The target, a bacterial YlbF family regulator: MSEVERLTDELCRAIRTSREYAEYKEAYKILEQYPGLLRETNELRRQNFELQNSEDSDGMFDRVETFRKNYAELRKHQEVSDFLQAELCLARMVQSIGNAVTGCLDMNVDFLD

The starting binder, a nanobody: QVQLQESGGGLVQAGGSLRLSCAASGRTFGINIMAWFRQTPGKEREFVAAIIMNSGNTLYADSVKGRLTISRGNAKNTVSLQMNVLKPDDTAVYYCAAIPLMPDDGPDYWGQGTQVTVSS

Predicted structure:
């Protein structure tokens, strides 16, 4: 195992033991006790994914507006709000790590011009 | 905490072309959609074009379809608007917008605008 591979494993272990991941898991465990809210929250998460990744763009602006209204209504439930916030915090941490990894290199990218 | 900077506006004769550019900087996590709007004095802002940053899918207002093209730029969180076959009716201040899908990621962000003037 290379030194890079070993440190990568250690980083993954640190992420799995992080406060962000622990709070995410606890918030999900609480939300699971409310199957109706869990289903609505998962539908919201699916819509967010589809809006970002869908190749069908018809009515996209209206769909974004509707999504944001539905988000605001659903997160009035504390269990949903706590879960979505915990998910966001975890996602931000992971993105920050990814940016640090890619940002530590001085690679010439002139060929992309 | 996101700043948008438009560039590329100016004066052009009817039938001509311009390319607008917009770069987002600052805390850009959660910016999922970038868009162009335009506004003439005394009127409300009008949607022009949008792109979903992750998938590259685009949307256009009917009034600009086939003439204007939104695309992702080479730099991260950059978009451009290629404007072809310009008409005097295209004269407006063009605004870049960055739209987070999740409201917790921030409000919609707007640039200062860049003037496009199409002469007869």
């Amino acid at each position: 195992m290379s030194e890079v591979e070993r440190l990568t494993d250690e980083l993954c272990r640190a992420i799995r033991t992080s406060r962000e991941y622990a709070e995410y898991k606890e918030a999900y465990k609480i939300l699971e006790q409310y199957p109706g809210l869990l289903r609505e929250t998962n539908e919201l998460r699916r819509q967010n994914f589809e809006l970002q990744n869908s190749e069908d763009s018809d009515g996209m602006f209206d769909r974004v507006e509707t999504f944001r209204k539905n988000y605001a209504e659903l997160r009035k439930h504390q269990e949903v709000s706590d879960f979505l916030q915990a998910e966001l915090c975890l996602a931000r941490m992971v993105q920050s790590i990814g940016n640090a990894v890619t940002g530590c290199l001085d690679m010439n990218v002139d060929f992309l011009d | 905490q996101v700043q948008l900077q438009e560039s590329g506006g100016g004066l052009v004769q009817a039938g001509g072309s311009l390319r607008l550019s917009c770069a987002a900087s600052g805390r850009t996590f959660g910016i999922n959609i970038m868009a162009w709007f335009r506004q003439t004095p005394g009127k409300e802002r009008e949607f022009v074009a949008a792109i979903i940053m992750n998938s590259g899918n685009t949307l256009y207002a009917d009034s600009v379809k086939g003439r204007l093209t939104i695309s992702r730029g080479n730099a991260k969180n950059t978009v451009s608007l290629q404007m072809n076959v310009l008409k005097p009716d295209d004269t407006a201040v063009y605004y870049c917008a960055a739209i987070p899908l999740m409201p917790d990621d921030g409000p919609d962000y707007w640039g200062q605008g860049t003037q496009v003037t199409v002469s007869s």

The site is mostly helical. Target Leu51, Val64 and Phe67 form a nonpolar patch, with Met60 and Phe61 nearby and a polar loop running from Ser54 to Ser57. Target Arg68, Arg75 and Arg92 supply positive charge.

All structures and outcomes here are computed, and none has been measured. Numbering is sequential along each chain, not by an antibody scheme, and swaps are always in the binder.

## Step 1: L101K + P103Y

With L101K + P103Y, computed binding goes down. In CDR3, binder Leu101 sits against the nonpolar patch and target Asn48 and Gln52, while Pro103 rests on target Tyr71. The variant cannot be placed reliably. Burying a charged lysine is probably costly, though the tyrosine may contribute.

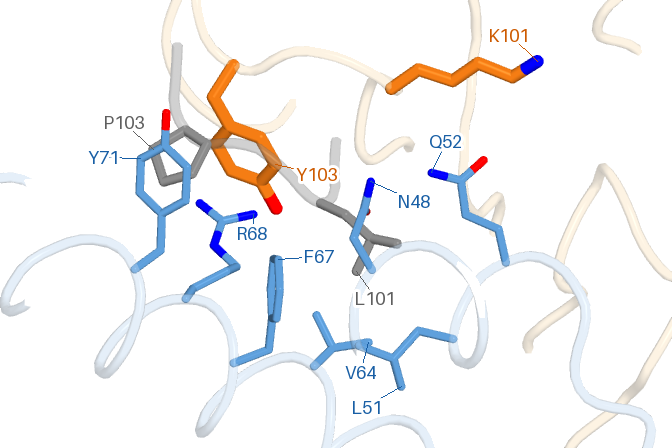
L101K + P103Y laid onto the earlier pose near target Leu51, Phe67 and Tyr71, with old side chains gray, new ones orange and target residues blue. These views use one predicted model apiece and draw its polar contacts as dashes; the text counts only contacts that most of the models share.

## Step 2: S55G + L101F

S55G + L101F lowers computed binding. Glycine removes the CDR2 side chain that touches target Asn53, and phenylalanine is nonpolar but bulkier than leucine. The pose is again uncertain, and either swap could be responsible.

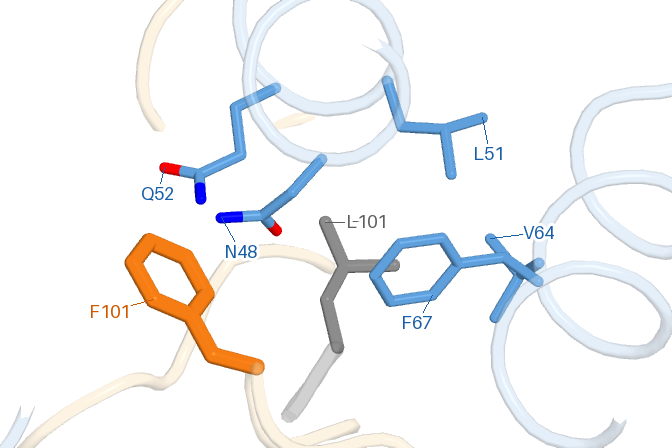
L101F laid onto the earlier pose near target Leu51, Val64 and Phe67.

## Step 3: L101Q

Under L101Q alone, computed binding falls, and no dependable pose emerges. Glutamine is close to leucine in size but polar, which suggests that the patch favors a hydrocarbon side chain.

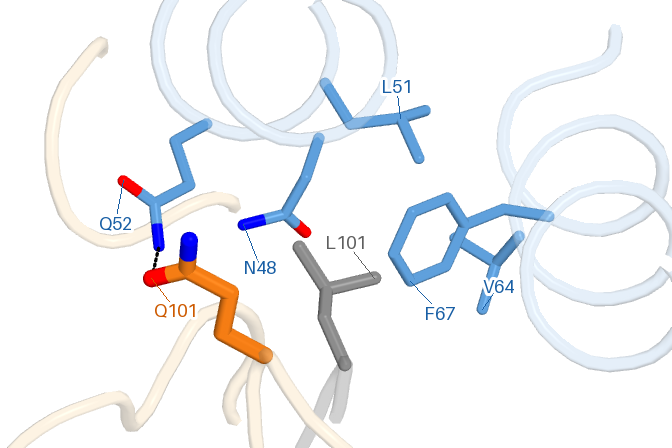
L101Q beside target Asn48, Leu51, Val64 and Phe67.

## Step 4: P107D

P107D raises computed binding and is carried forward. Neither residue at this CDR3 position keeps steady contact with the target. The backbones of binder Pro103 and Asp104 gain hydrogen bonds to target Arg75, while Asp104 loses its bond to target Tyr71. The effect is probably indirect, through loop shape or added negative charge.

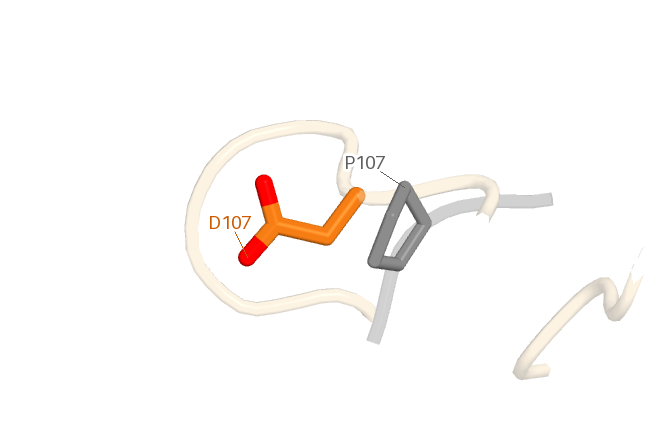
P107D, with no target residue close enough to draw.

## Step 5: F29P + A50S

Computed binding goes down with F29P + A50S, against the best design so far. In CDR1, Phe29 covers target Leu88, Ala91, Arg92 and Gln95, whereas proline reaches only Arg92. In CDR2, serine gives up alanine's contact with target Phe61 and just grazes Met60. Both swaps sacrifice nonpolar contact, a plausible cause.

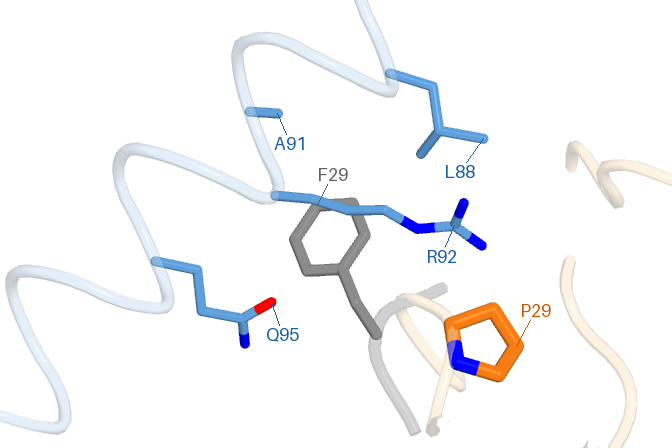
F29P beside target Leu88, Ala91, Arg92 and Gln95.

## Step 6: N57A + M102L

N57A + M102L leaves computed binding about level, and neither swap is kept. In CDR2, alanine forfeits Asn57's hydrogen bonds to the target loop's backbone but still touches target Glu55. Binder Met102 lies against target Leu44, Asn48, Phe67 and Tyr71, while leucine only brushes Asn48 and Tyr71. New contacts elsewhere, including binder Ile33 with target Met60, may compensate.

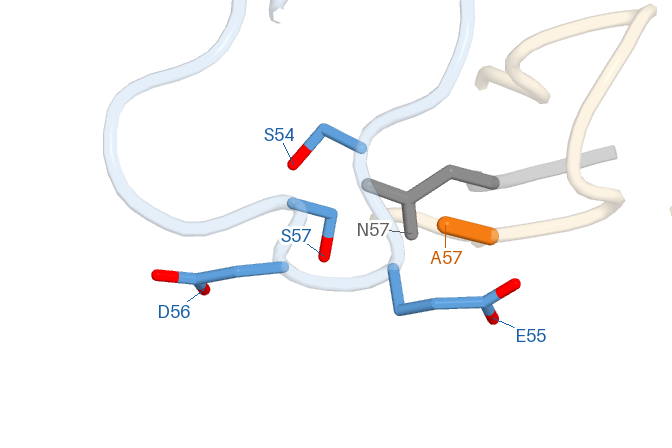
N57A beside the target loop from Ser54 to Ser57.

## Step 7: M102F

With M102F, computed binding holds roughly steady, and methionine stays. The ring keeps target Asn48, Phe67 and Tyr71 and trades Leu44 for Leu88. Meanwhile binder Phe29 loses much of its contact, including Leu88, and CDR2 gains hydrogen bonds. These shifts may cancel.

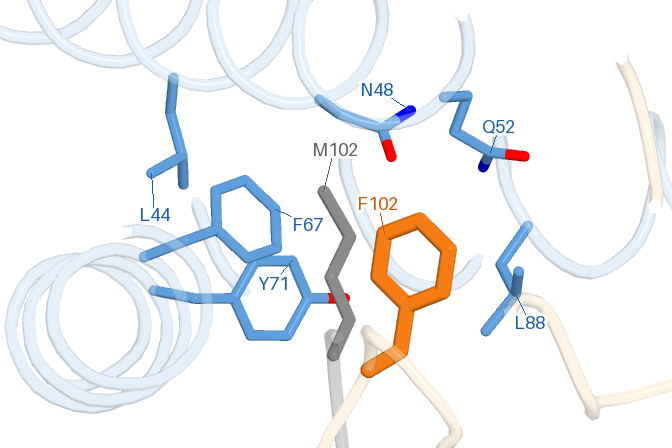
M102F among target Leu44, Phe67, Tyr71 and Leu88.

## Step 8: S55P + L101V

S55P + L101V sends computed binding down sharply, and the binder's placement becomes uncertain. In the best design so far, Ser55 hydrogen-bonds to the backbones of target Gln52 and Ser54. Proline has neither a backbone NH nor a hydroxyl, and valine may be too short for the nonpolar patch. Their effects cannot be separated.

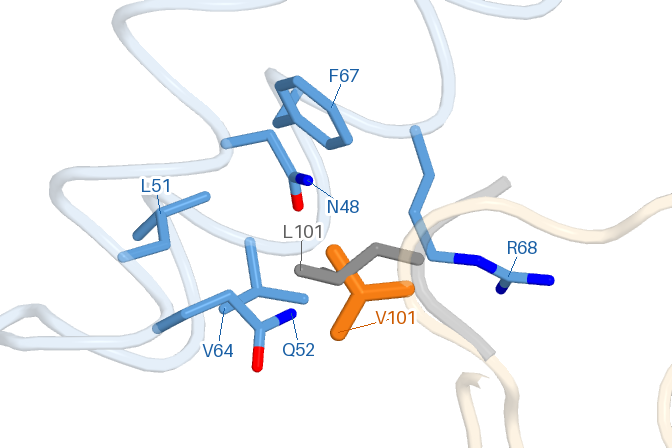
L101V beside target Leu51, Val64 and Phe67.

## Step 9: N57A + P100R

Computed binding goes up with N57A + P100R, and both swaps are kept. Ala57 again retains only the contact with target Glu55. In CDR3, arginine loses Pro100's backbone hydrogen bond to target Arg68 and brings a like charge near target Arg92, so the local contacts do not explain the gain. It may arise elsewhere: binder Asn32 bonds to target Asn48, and binder Ile33 and Ala50 meet target Met60.

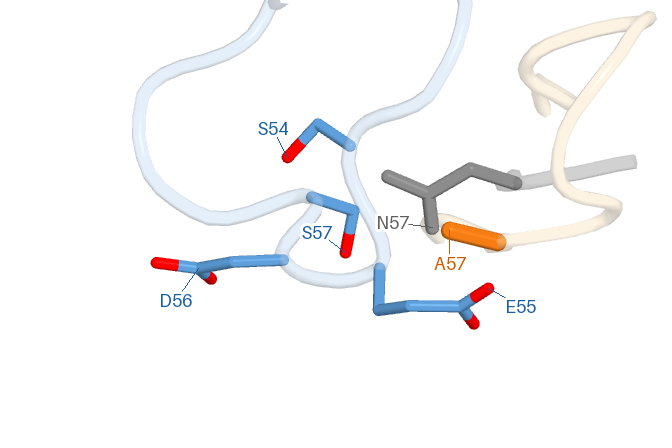
N57A beside target Ser54, Glu55, Asp56 and Ser57.

## Step 10: N54L + A57N

For N54L + A57N, computed binding declines. In CDR2, leucine still touches target Gln52 but cannot make Asn54's hydrogen bond to target Asn53. The restored Asn57 bonds to the backbone of target Ser54, yet the Met60 and Asn48 contacts gained in step 9 disappear. Regaining a hydrogen bond does not make up for the rest.

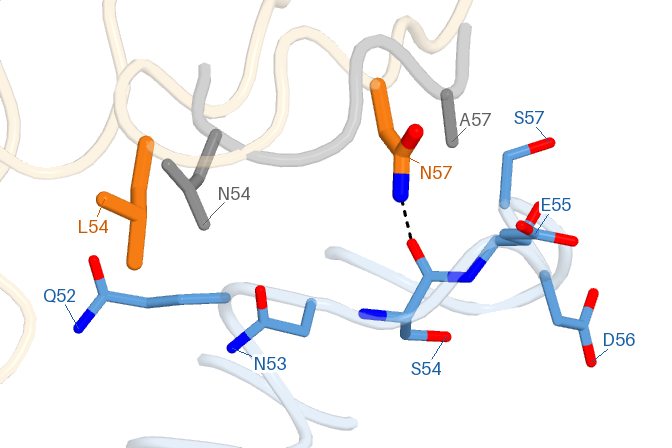
N54L + A57N beside target Gln52, Asn53, Ser54 and Glu55.

## Step 11: F29L + I99W

F29L + I99W brings computed binding down steeply. Leucine keeps most of Phe29's partners but misses target Ala91. In CDR3, tryptophan touches target Phe61 as isoleucine did, while binder Asn32 and Lys76 lose hydrogen bonds to target Asn48 and Asn99, respectively. Tryptophan's bulk may shift the binder, though neither swap is tested alone.

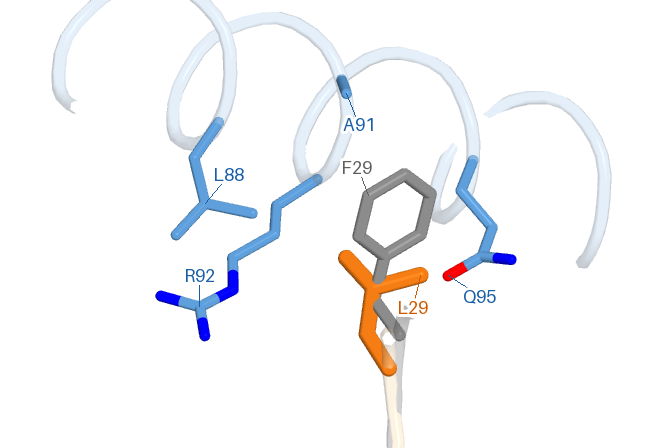
F29L beside target Leu88, Ala91, Arg92 and Gln95.

## Step 12: T58D + R100F

With T58D + R100F, computed binding rises, and the pair joins the best design so far. In CDR2, Asp58 keeps threonine's backbone hydrogen bond to target Ser57. Phe100 removes the positive charge near target Arg92 and recovers the backbone bond to Arg68, while binder Pro103 regains target Tyr71 and Arg75. Both swaps make the binder more negative, which may suit this arginine-rich site.

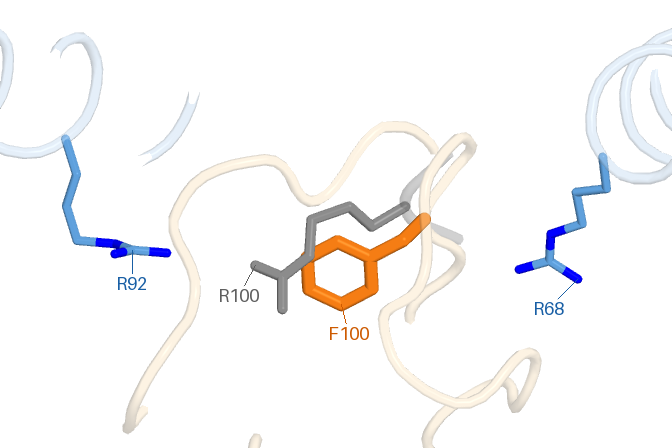
R100F near target Arg68 and Arg92.

## Step 13: L59I

L59I takes computed binding down. In CDR2, Leu59 spans target Met60 and Phe61, but isoleucine reaches only Met60, and binder Ala50 loses both. Since the two side chains are isomers, shape is the likely cause.

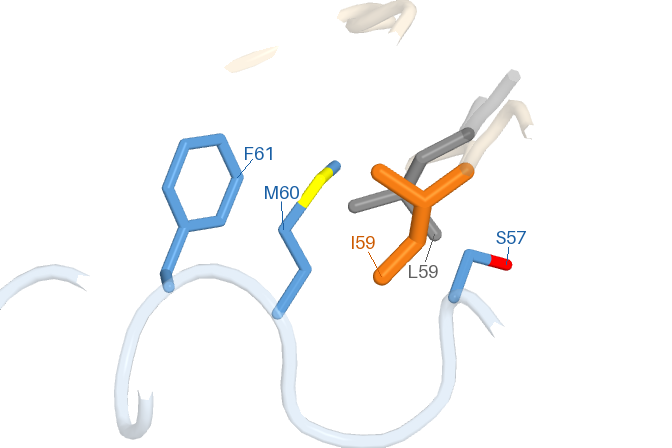
L59I beside target Met60 and Phe61.

## Step 14: L59F

Computed binding drops with L59F. The ring touches both target Met60 and Phe61, yet binder Ala50 again loses them, and Ile33 moves from Met60 to target Val64. Leucine seems to fit here while letting its neighbors make contact too.

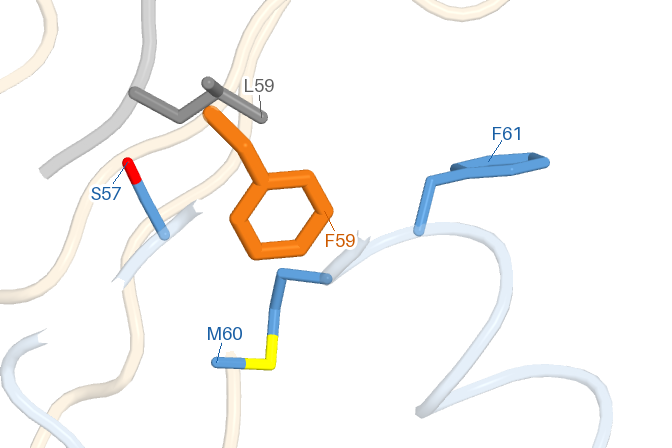
L59F beside target Met60 and Phe61.

## Step 15: N54F + L101Q

Under N54F + L101Q, computed binding falls a long way. Phe54 loses the hydrogen bond to target Asn53. Gln101 forms hydrogen bonds with target Asn48 but gives up Val64. As in step 3, a polar group appears a poor substitute for leucine, although Phe54 may add to the loss.

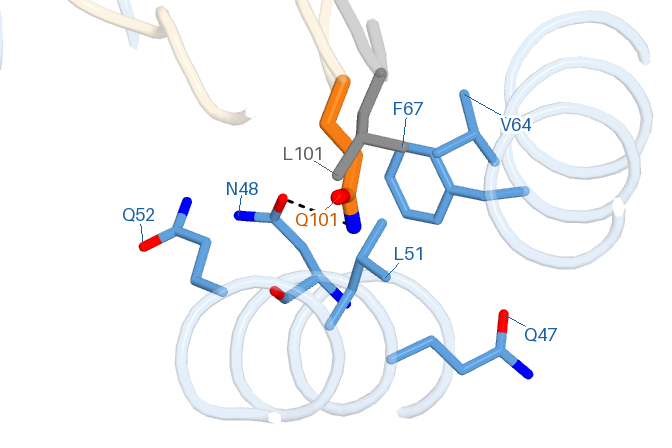
L101Q beside target Asn48, Leu51, Val64 and Phe67.

## Step 16: S55D

S55D alone drives computed binding far down. Aspartate keeps the contacts with target Asn53 and Ser54 but loses the backbone-to-backbone hydrogen bond with Gln52. This turn probably depends on serine's close fit, and the acidic target Glu55 nearby may also repel the new charge.

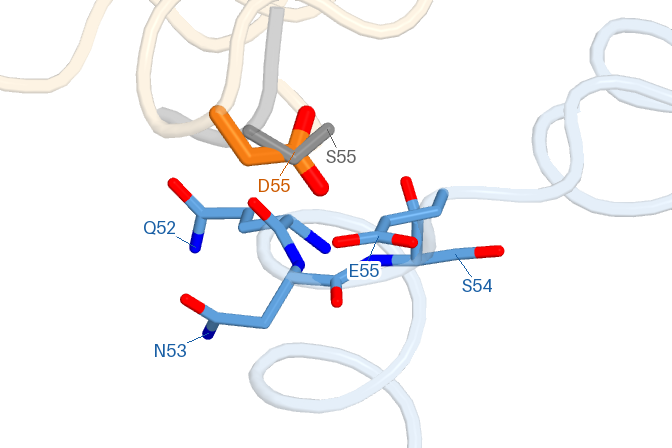
S55D beside target Gln52, Asn53, Ser54 and Glu55.

## Step 17: L59P + D104Y

Computed binding goes down heavily with L59P + D104Y. Proline loses target Met60 and only skims Ser57 and Phe61, while binder Ile33 and Ala50 also leave Met60. Tyrosine replaces an acid at the fringe of target Arg75 and makes only glancing contacts. The lost packing and the lost charge could both matter.

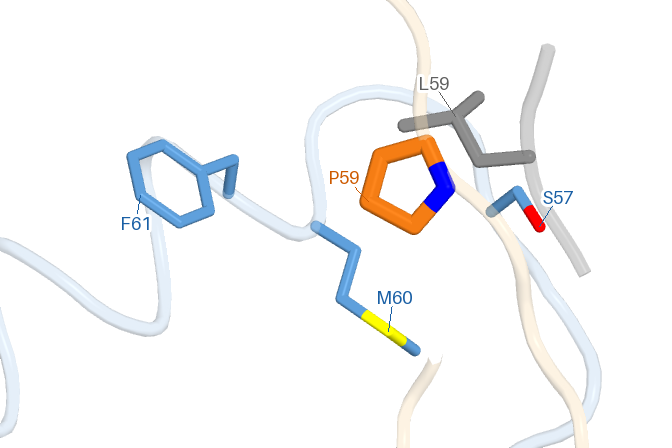
L59P beside target Ser57, Met60 and Phe61.

## Step 18: I52V

I52V lowers computed binding. In CDR2, valine touches target Gln52 and Met60 just as isoleucine does, but binder Ala50 loses Met60. Removing one carbon may loosen this cluster, though the contacts offer little further explanation.

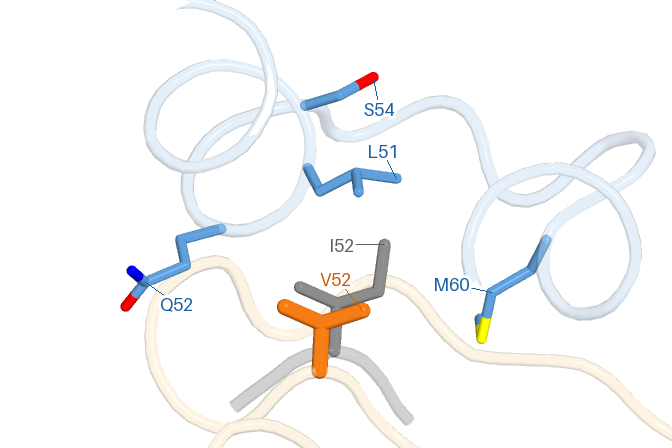
I52V beside target Gln52 and Met60.

## The resulting design

The best design overall comes from step 12 and carries N57A + T58D + P100F + P107D relative to the start. Its computed binding is far higher, and its predicted interface is moderately confident.

The final sequence: QVQLQESGGGLVQAGGSLRLSCAASGRTFGINIMAWFRQTPGKEREFVAAIIMNSGADLYADSVKGRLTISRGNAKNTVSLQMNVLKPDDTAVYYCAAIFLMPDDGDDYWGQGTQVTVSS

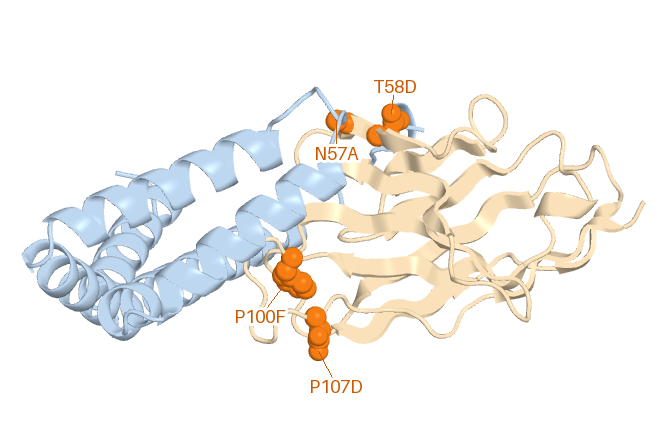
The final complex, with the target pale blue, the binder pale orange and side chains that differ from the start as orange spheres.

## What the target wants

The predictions favor leucine at binder position 101, against target Leu51, Val64 and Phe67. Beside it, position 102 takes methionine or phenylalanine about equally. Around target Met60 and Phe61, they favor a closely fitted nonpolar cluster of binder Ile33, Ala50, Ile52 and Leu59.

Binder Asn54 and Ser55 supply compact hydrogen-bonding groups along target Gln52 to Ser54, and binder Phe29 covers the helix around target Arg92. Of these, only Ser55 is tested alone.

Near the target's arginines, the favored design has uncharged Phe100, a salt bridge from binder Asp108 to target Arg68, and Asp107 just outside the interface. Negative charge is not favored everywhere, however. The predictions argue against aspartate at binder position 55, polar side chains at 101, and even modest changes of shape at 52 and 59.